Student: The target is an ArsR/SmtB family metalloregulatory transcription factor from Rhizobium, with this sequence: MHDEMVFVEHAKLLTLLANEKRLLIASHLLGAELSVNELADKVGLSQSALSQHLARFRAARVVTTRREAQTIYYSTSDDSIRRVLETVGEIFARDARPAAKST

The starting design is an 86-residue minibinder: PDYEAIFGISLEDFIAMYNALFTDEIDEEANKEADRRIKAQAGPQVLERFAAFLEAVFEASEERGEPFSEEELEALFAGFIRMIQQ

Backbone model:
């Protein structure tokens, strides 16, 4: 029973991160607290498209929001997101970085 | 009501944006055009409020465990449009 619940949560996290723009968003939010406007500029998305992606992060409860006047700031300290991004990044860096082999 | 004339996008545009959140088929080009039209018609501050509104609507549907119907979405959108006209 608990194993089935764990796979539901695993699938939710993987589905959230199964998008190029959301991976980029996550990488920025792990390193800084950013407003929607700042983040949209950094990832090259319209404000509406970014908000749609951020809504999925909020629904997954993996981001922290902070209101300052009329501005909402986003960040994440979610260890699962950080570890997944690090692992995926390491996998592809190994594939791209020759270890005195074919290159 | 002619929401496109007031706000820059139609009810159908709003419903499509909402549905895209469930299908994960977010159309960046359509969203760029919508942002342009909202900004032109209602201004950049209203665009920011709309973006937050869309997030809140999706979050509310997730909390209750099912999507809003199109009737419910129309009521929410109409309410938002009335609010920005004040």
């Amino acid at each position: 029973m608990h194993d089935e619940m764990v796979f539901v949560e695993h699938a939710k996290l993987l589905t959230l991160l199964a998008n190029e723009k959301r991976l980029l968003i996550a990488s920025h939010l792990l390193g800084a607290e950013l407003s929607v406007n700042e983040l949209a500029d950094k990832v090259g998305l319209s404000q509406s498209a970014l908000s749609q992606h951020l809504a999925r992060f909020r629904a997954a409860r993996v981001v922290t929001t902070r209101r300052e006047a009329q501005t909402i700031y986003y960040s994440t300290s979610d260890d699962s997101i950080r570890r997944v991004l690090e692992t995926v990044g390491e996998i592809f860096a190994r594939d791209a970085r020759p270890a005195a082999k074919s290159t | 009501p002619d929401y496109e004339a007031i706000f820059g996008i139609s009810l159908e545009d709003f419903i499509a944006m909402y549905n895209a959140l469930f299908t994960d088929e977010i159309d960046e080009e359509a969203n760029k055009e919508a942002d342009r039209r909202i900004k032109a018609q209602a201004g950049p501050q209203v665009l920011e409020r709309f973006a937050a509104f869309l997030e809140a609507v999706f979050e509310a549907s997730e909390e209750r465990g099912e999507p809003f119907s199109e009737e419910e979405l129309e009521a929410l959108f109409a309410g938002f449009i009335r609010m920005i006209q004040q």

Where do the two meet?

Tutor: Mainly along the target's helix from Gln47 to Ala59 and the residues around it. The binder faces this site with helices 2, 3 and 4 and the loop leading into helix 3. All the structures and binding effects we discuss come from computation, not measurement. Each design is compared with its parent, the best design up to that point.

Student: Would you keep the binder's Asp35→Ser variant or drop it?

Tutor: Drop it; predicted binding suffers. Asp35, in helix 3, hydrogen bonds to the backbone of the target's Gln47 and Ser48, and to the Ser48 side chain. A carboxylate suits the exposed backbone amides at the start of a helix, and a short, neutral serine probably cannot replace it. The variant has no reliably modelled placement, so its contacts are unknown.

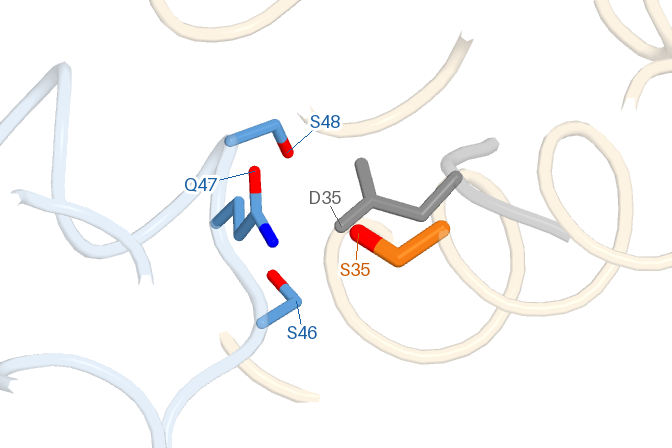
Binder Asp35→Ser, with the old side chain in gray, the new one in orange, and target Ser46, Gln47 and Ser48 in blue. The close-ups each come from a single predicted structure, whose polar contacts are dashed; the text counts only contacts that most of the models share.

Student: True or false: Phe50→Ala strengthens binding to the target.

Tutor: False; computed binding is essentially unchanged, and the parent stays. Phe50, in helix 4, only grazes the target's Ser48, and alanine makes no lasting contact. Binder Glu62 also loses its packing against target Ala59, but neither that contact nor the ring appears to contribute much here.

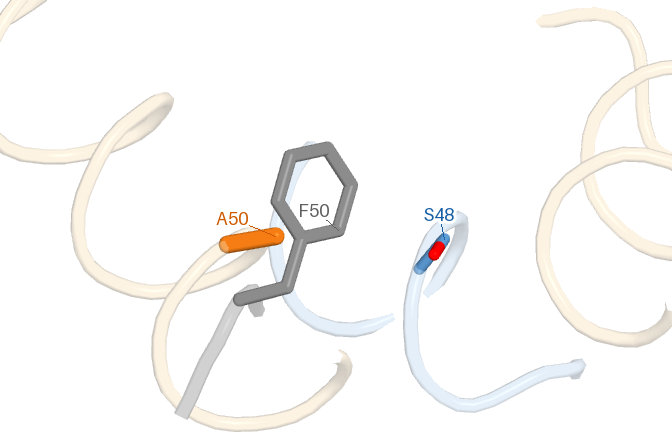
Binder Phe50→Ala, shown with target Ser48.

Student: Does binding survive Glu28→Trp intact?

Tutor: No, it is predicted to weaken. Glu28, in helix 3, rests against the target's Lys21 and Leu45. A bulky, rigid ring may fit there less well than a flexible acid near a lysine, but the tryptophan design's position on the target is too uncertain to confirm that.

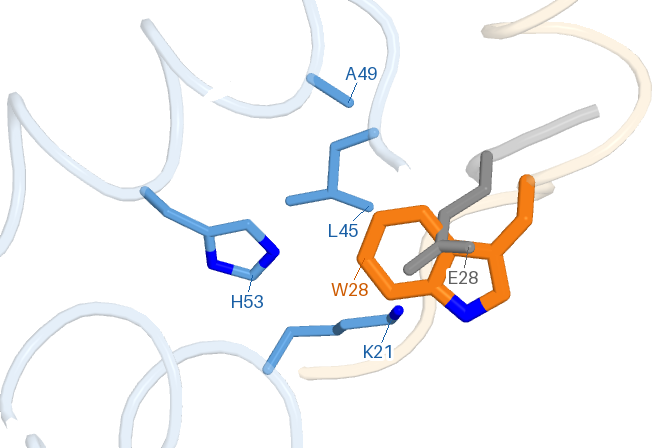
Binder Glu28→Trp, with target Lys21, Leu45, Ala49 and His53.

Student: Does the Leu47→Ser design show enhanced affinity over the parent?

Tutor: No, modelled affinity is diminished. Leu47, in helix 4, just brushes the target's Gln47 and Ser48, and the serine design gives no dependable bound arrangement. Such light contact explains little; perhaps leucine helps hold the binder's own helices together.

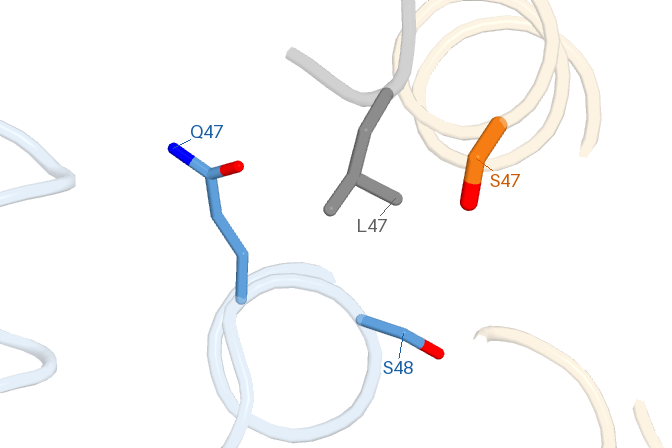
Binder Leu47→Ser, with target Gln47 and Ser48.

Student: Would you keep Leu21→Ile or drop it?

Tutor: Keep it; predicted binding improves greatly, and this becomes the parent. Leu21, in helix 2, packs against the target's Gln52 and hydrogen bonds through its backbone to target Arg56. Isoleucine retains both interactions and adds packing against target Ala55 and Arg56. It is the same size as leucine but branches closer to the backbone, which seems to fit this face of the target helix more closely.

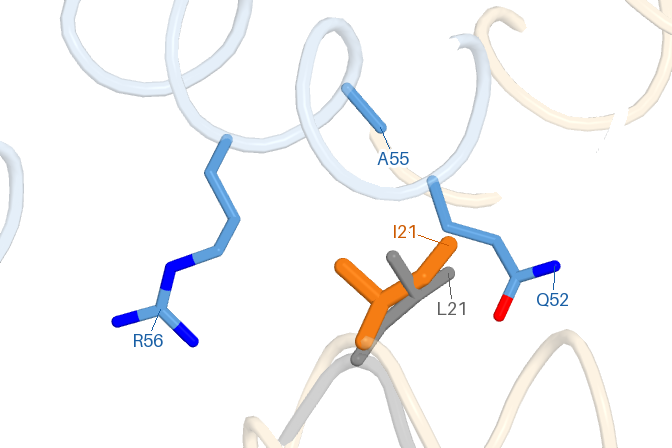
Binder Leu21→Ile, with target Gln52, Ala55 and Arg56.

Student: True or false: Leu54→Ser strengthens binding.

Tutor: False; computed binding gets weaker. Leu54, in helix 4, lies against the target's Gln52, whereas serine has no stable contact with the target. Binder Met17 also stops packing against Gln52, suggesting that leucine helps organize the surface around that glutamine.

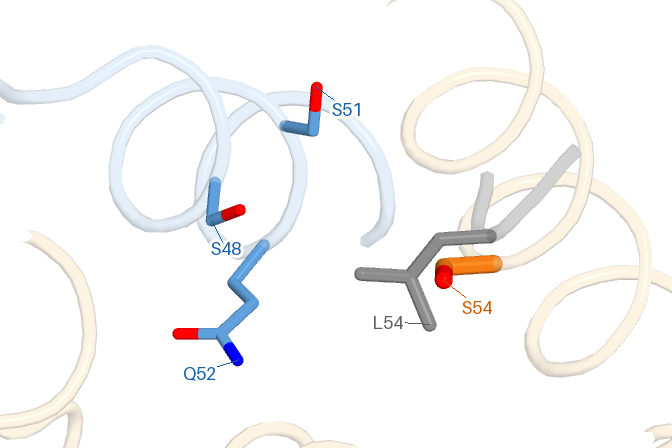
Binder Leu54→Ser, with target Ser48, Ser51 and Gln52.

Student: Does binding survive Phe58→Tyr intact?

Tutor: Yes, and it is predicted to improve, so Tyr58 joins Ile21 in the parent. Either ring, projecting from helix 4, covers the target's Ala55 and Ala59, but tyrosine also reaches target Arg56. Small alanines leave room for a ring, and the added hydroxyl may suit the polar edge by the arginine. The gain comes even though binder Met17 loses its packing against target Gln52.

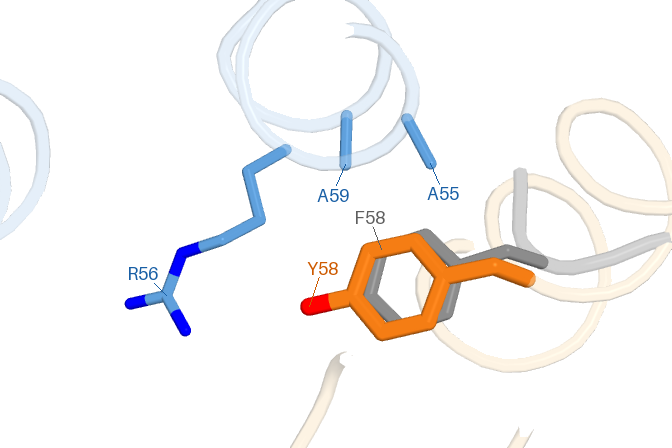
Binder Phe58→Tyr, with target Ala55, Arg56 and Ala59.

Student: Does Ala20→Arg enhance affinity over this parent?

Tutor: No, expected affinity is sharply diminished. Ala20, in helix 2, scarcely meets the target's Gln52, and arginine finds no steady partner. Packing is also lost between binder Ile21 and target Ala55, and between binder Leu47 and target Gln47. A long, positive side chain may unsettle the fit at a site already rich in arginine.

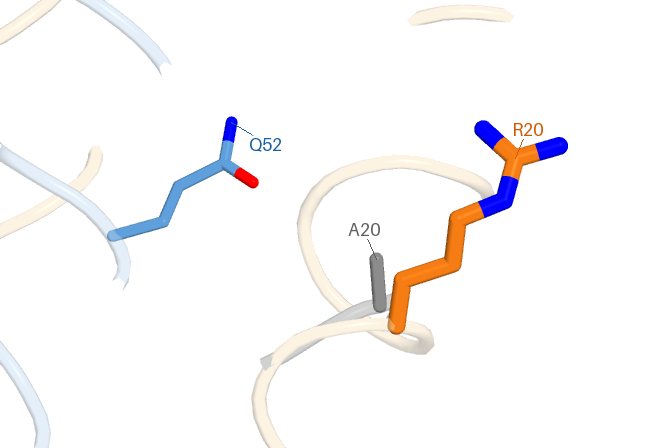
Binder Ala20→Arg, shown with target Gln52.

Student: Would you keep or drop Leu54→Glu?

Tutor: Drop it; modelled binding suffers. Position 54 trades packing against the target's Gln52 for packing and a hydrogen bond with target Ser48. Other contacts appear, including a salt bridge from binder Glu62 to target Arg61. However, binder Ile21 no longer packs against target Arg56, nor binder Glu55 against target Ala55 and Arg58. The new contacts apparently do not repay the loss of leucine.

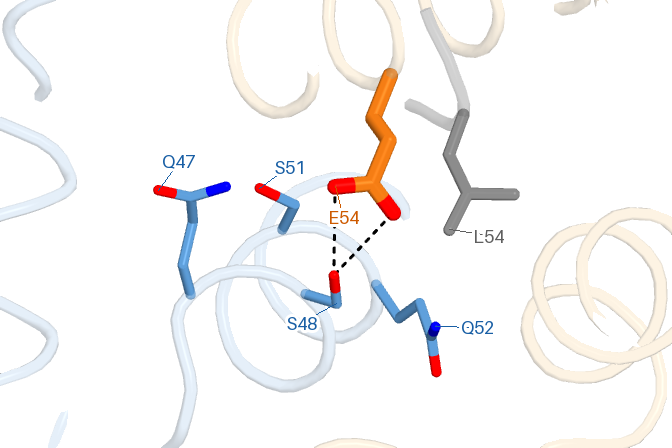
Binder Leu54→Glu, with target Gln47, Ser48, Ser51 and Gln52.

Student: True or false: Ile21→Leu strengthens binding now that Tyr58 is present.

Tutor: False; predicted binding gets much weaker. Leucine keeps the contact with target Gln52 and the backbone hydrogen bond to target Arg56, but gives up packing against Ala55 and Arg56. The preference for isoleucine's shape thus holds with either ring at binder position 58.

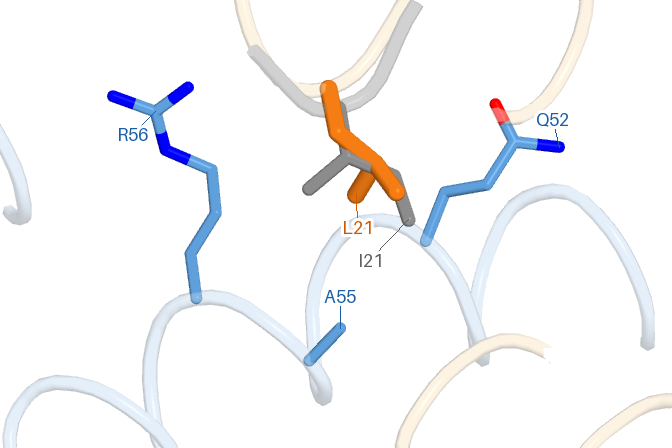
Binder Ile21→Leu, with target Gln52, Ala55 and Arg56.

Student: Does binding come through Ala51→Leu intact?

Tutor: Yes, and computed binding improves, so Leu51 is carried forward. Ala51, in helix 4, offers a backbone hydrogen bond to the target's Ser51. Leucine instead spreads across target Gln47, Ser48 and Ser51, while binder Glu28 gains contact with target Ser46. That broader coverage seems to outweigh the packing that binder Ile21, Leu47 and Leu54 lose against target Arg56, Gln47 and Gln52, respectively.

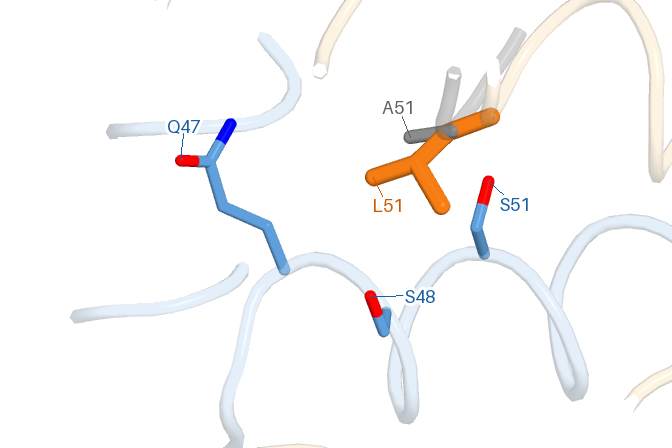
Binder Ala51→Leu, with target Gln47, Ser48 and Ser51.

Student: Does the Met17→His design show higher affinity than the parent?

Tutor: No, its predicted affinity is far lower. Met17, in helix 2, hydrogen bonds through its backbone to the target's Gln52. Histidine keeps that, adds a side-chain bond to it, and packs against target Ser48 and Gln52. Yet despite further gains elsewhere, binder Phe22 loses its backbone bond to target Arg56, and binder Glu28 and Leu51 lose packing against target Ser46 and Ser51, respectively. Accommodating the ring may shift the wider interface.

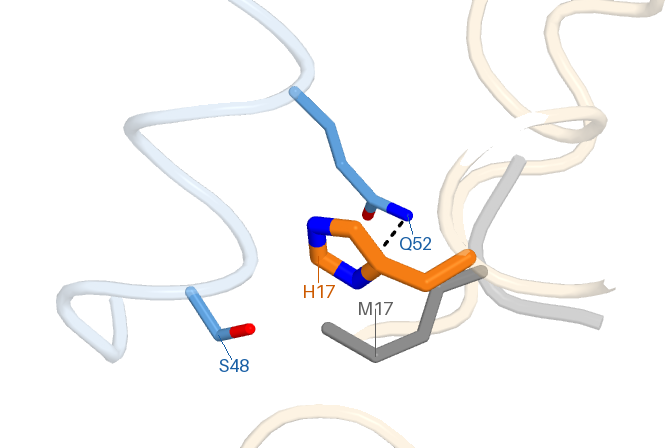
Binder Met17→His, with target Ser48 and Gln52.

Student: Would you keep Ile21→Leu/Leu47→Met or drop it?

Tutor: Drop it; modelled binding suffers badly. Leu21 again misses the target's Ala55, and Met47 only skims target Gln47. Binder Lys39 gains a hydrogen bond to that glutamine, but binder Met17 and Phe22 lose their backbone bonds to the target. Ile21→Leu alone is costly in an earlier parent and could account for this, while methionine's own effect cannot be separated out.

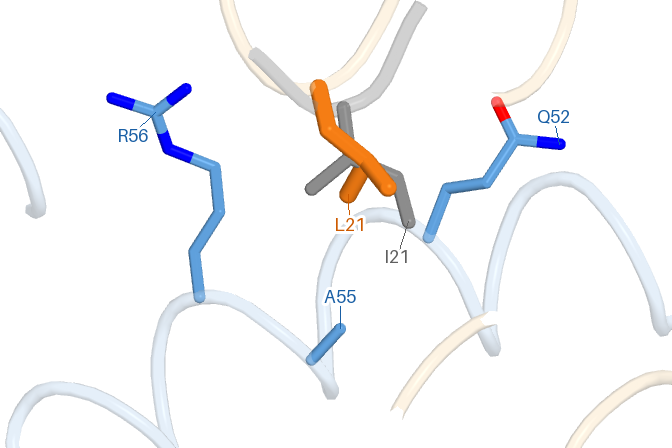
The binder's Ile21→Leu change, with target Gln52, Ala55 and Arg56.

Student: True or false: Leu54→Val strengthens binding.

Tutor: False; binding is expected to weaken. In this parent Leu54 hardly reaches the target's Gln52. Valine makes no persistent contact, and binder Met17 loses its backbone bond to Gln52. Since serine, glutamate and valine all fall short, leucine's length and nonpolar shape may together support the neighboring binder residues.

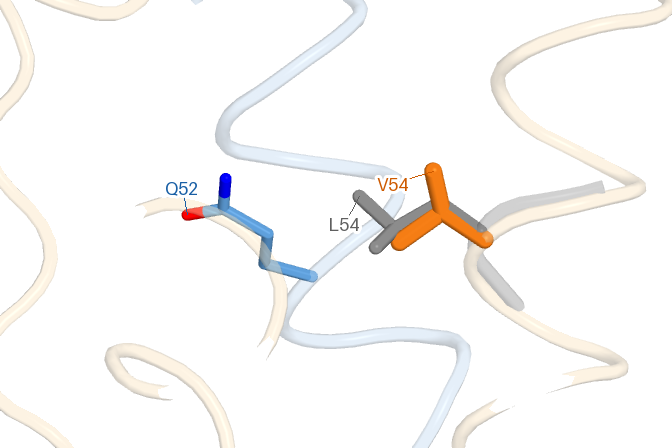
Binder Leu54→Val, shown with target Gln52.

Student: Does binding survive Ala52→Phe/Ala56→Asp intact?

Tutor: Yes, and it improves in the prediction, so both changes enter the parent. In helix 4, Ala52 only grazes the target's Ile72, and Ala56 has no regular partner. Phe52 packs against target Arg58 and the strand residue Ile72, while Asp56 forms a salt bridge with that arginine. Both nonpolar coverage and charge pairing are plausible gains, but neither change appears alone, so neither can take the credit.

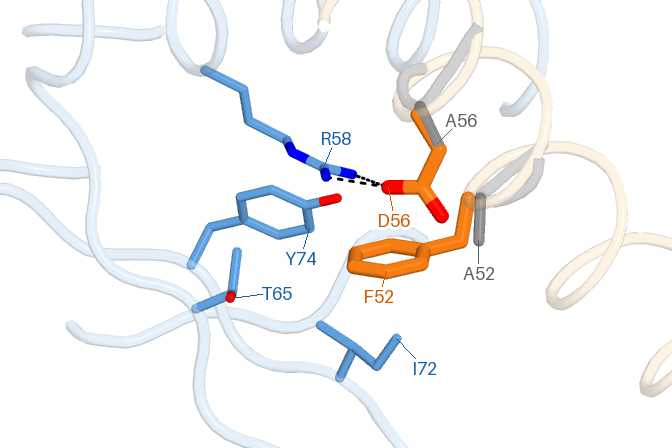
Binder Ala52→Phe/Ala56→Asp, with target Arg58, Thr65, Ile72 and Tyr74.

Student: Does Pro1→Met enhance affinity over the parent?

Tutor: No, computed affinity is comparable, and the parent stays. This position lies in the loop at the binder's amino terminus, where neither residue makes sustained contact with the target.

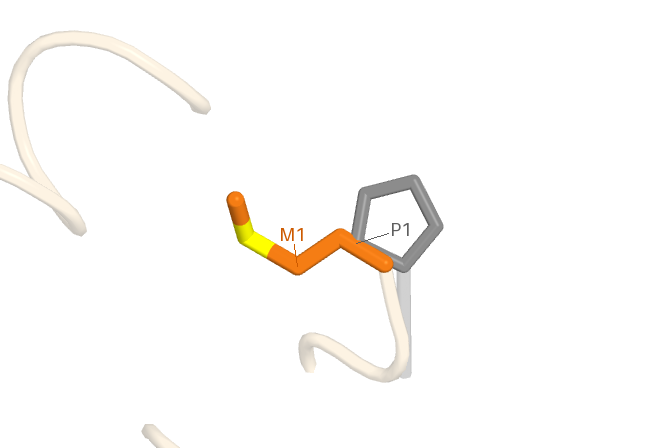
Binder Pro1→Met, with no target residue near enough to draw.

Student: Would you keep or drop Ile21→Asp?

Tutor: Drop it; predicted binding falls steeply. Isoleucine packs against the target's Gln52 and Ala55 and makes a backbone bond to Arg56, whereas aspartate merely brushes them. Binder Met17, Asp24 and Leu51 also lose contacts, although binder Phe52 and Asp56 gain some around target Arg67. A charged group probably pays heavily for shedding water in this snug spot, even with an arginine nearby.

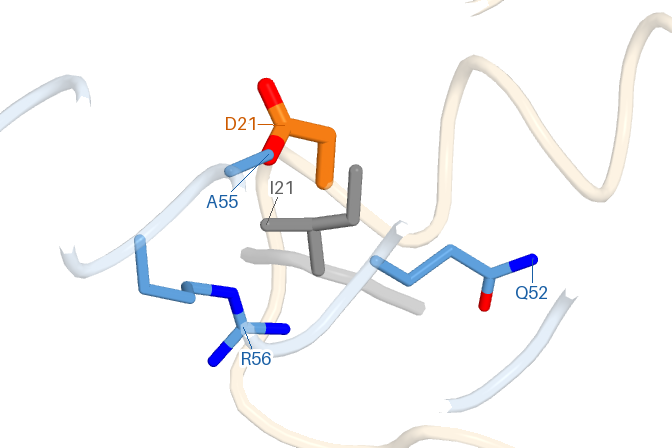
Binder Ile21→Asp, with target Gln52, Ala55 and Arg56.

Student: Which design ranks best overall?

Tutor: The one carrying Leu21→Ile/Ala51→Leu/Ala52→Phe/Ala56→Asp/Phe58→Tyr. It is predicted to bind far better than the start, and its interface is modelled with confidence. Its sequence is: PDYEAIFGISLEDFIAMYNAIFTDEIDEEANKEADRRIKAQAGPQVLERFLFFLEDVYEASEERGEPFSEEELEALFAGFIRMIQQ

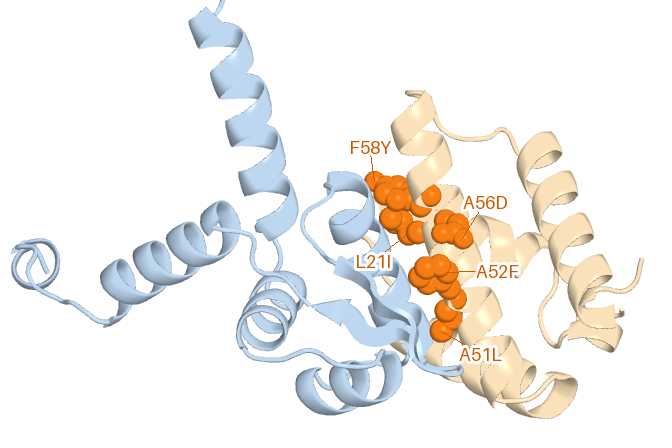
The final complex, with the target in pale blue, the binder in pale orange, and side chains that differ from the start as orange spheres.

Student: So what does this target want from a binder?

Tutor: The predictions favor closely fitted side chains along the target helix. The strongest preference is for isoleucine at binder position 21, against target Gln52 and Ala55. They also favor leucine at 51 across target Gln47, Ser48 and Ser51, and tyrosine at 58 over target Ala55, Arg56 and Ala59. Binder Phe52 and Asp56, taken as a pair, add coverage of target Arg58 and Ile72.

Polar contacts surround that packing. Binder Asp35 bonds to the start of the target helix and Glu28 to target Ser46, and each is favored over its one replacement. Binder Asp24 pairs with target Arg22, and binder Glu55 and Glu59 with target Arg58, though no design tests those acids directly.

The predictions disfavor leucine or aspartate at binder position 21, arginine at 20, histidine at 17, tryptophan at 28 and serine at 35. They also favor keeping Leu47 and Leu54, however lightly these meet the target. An added hydrogen bond or salt bridge does not by itself mean better predicted binding, so judge each change by what happens across the whole interface.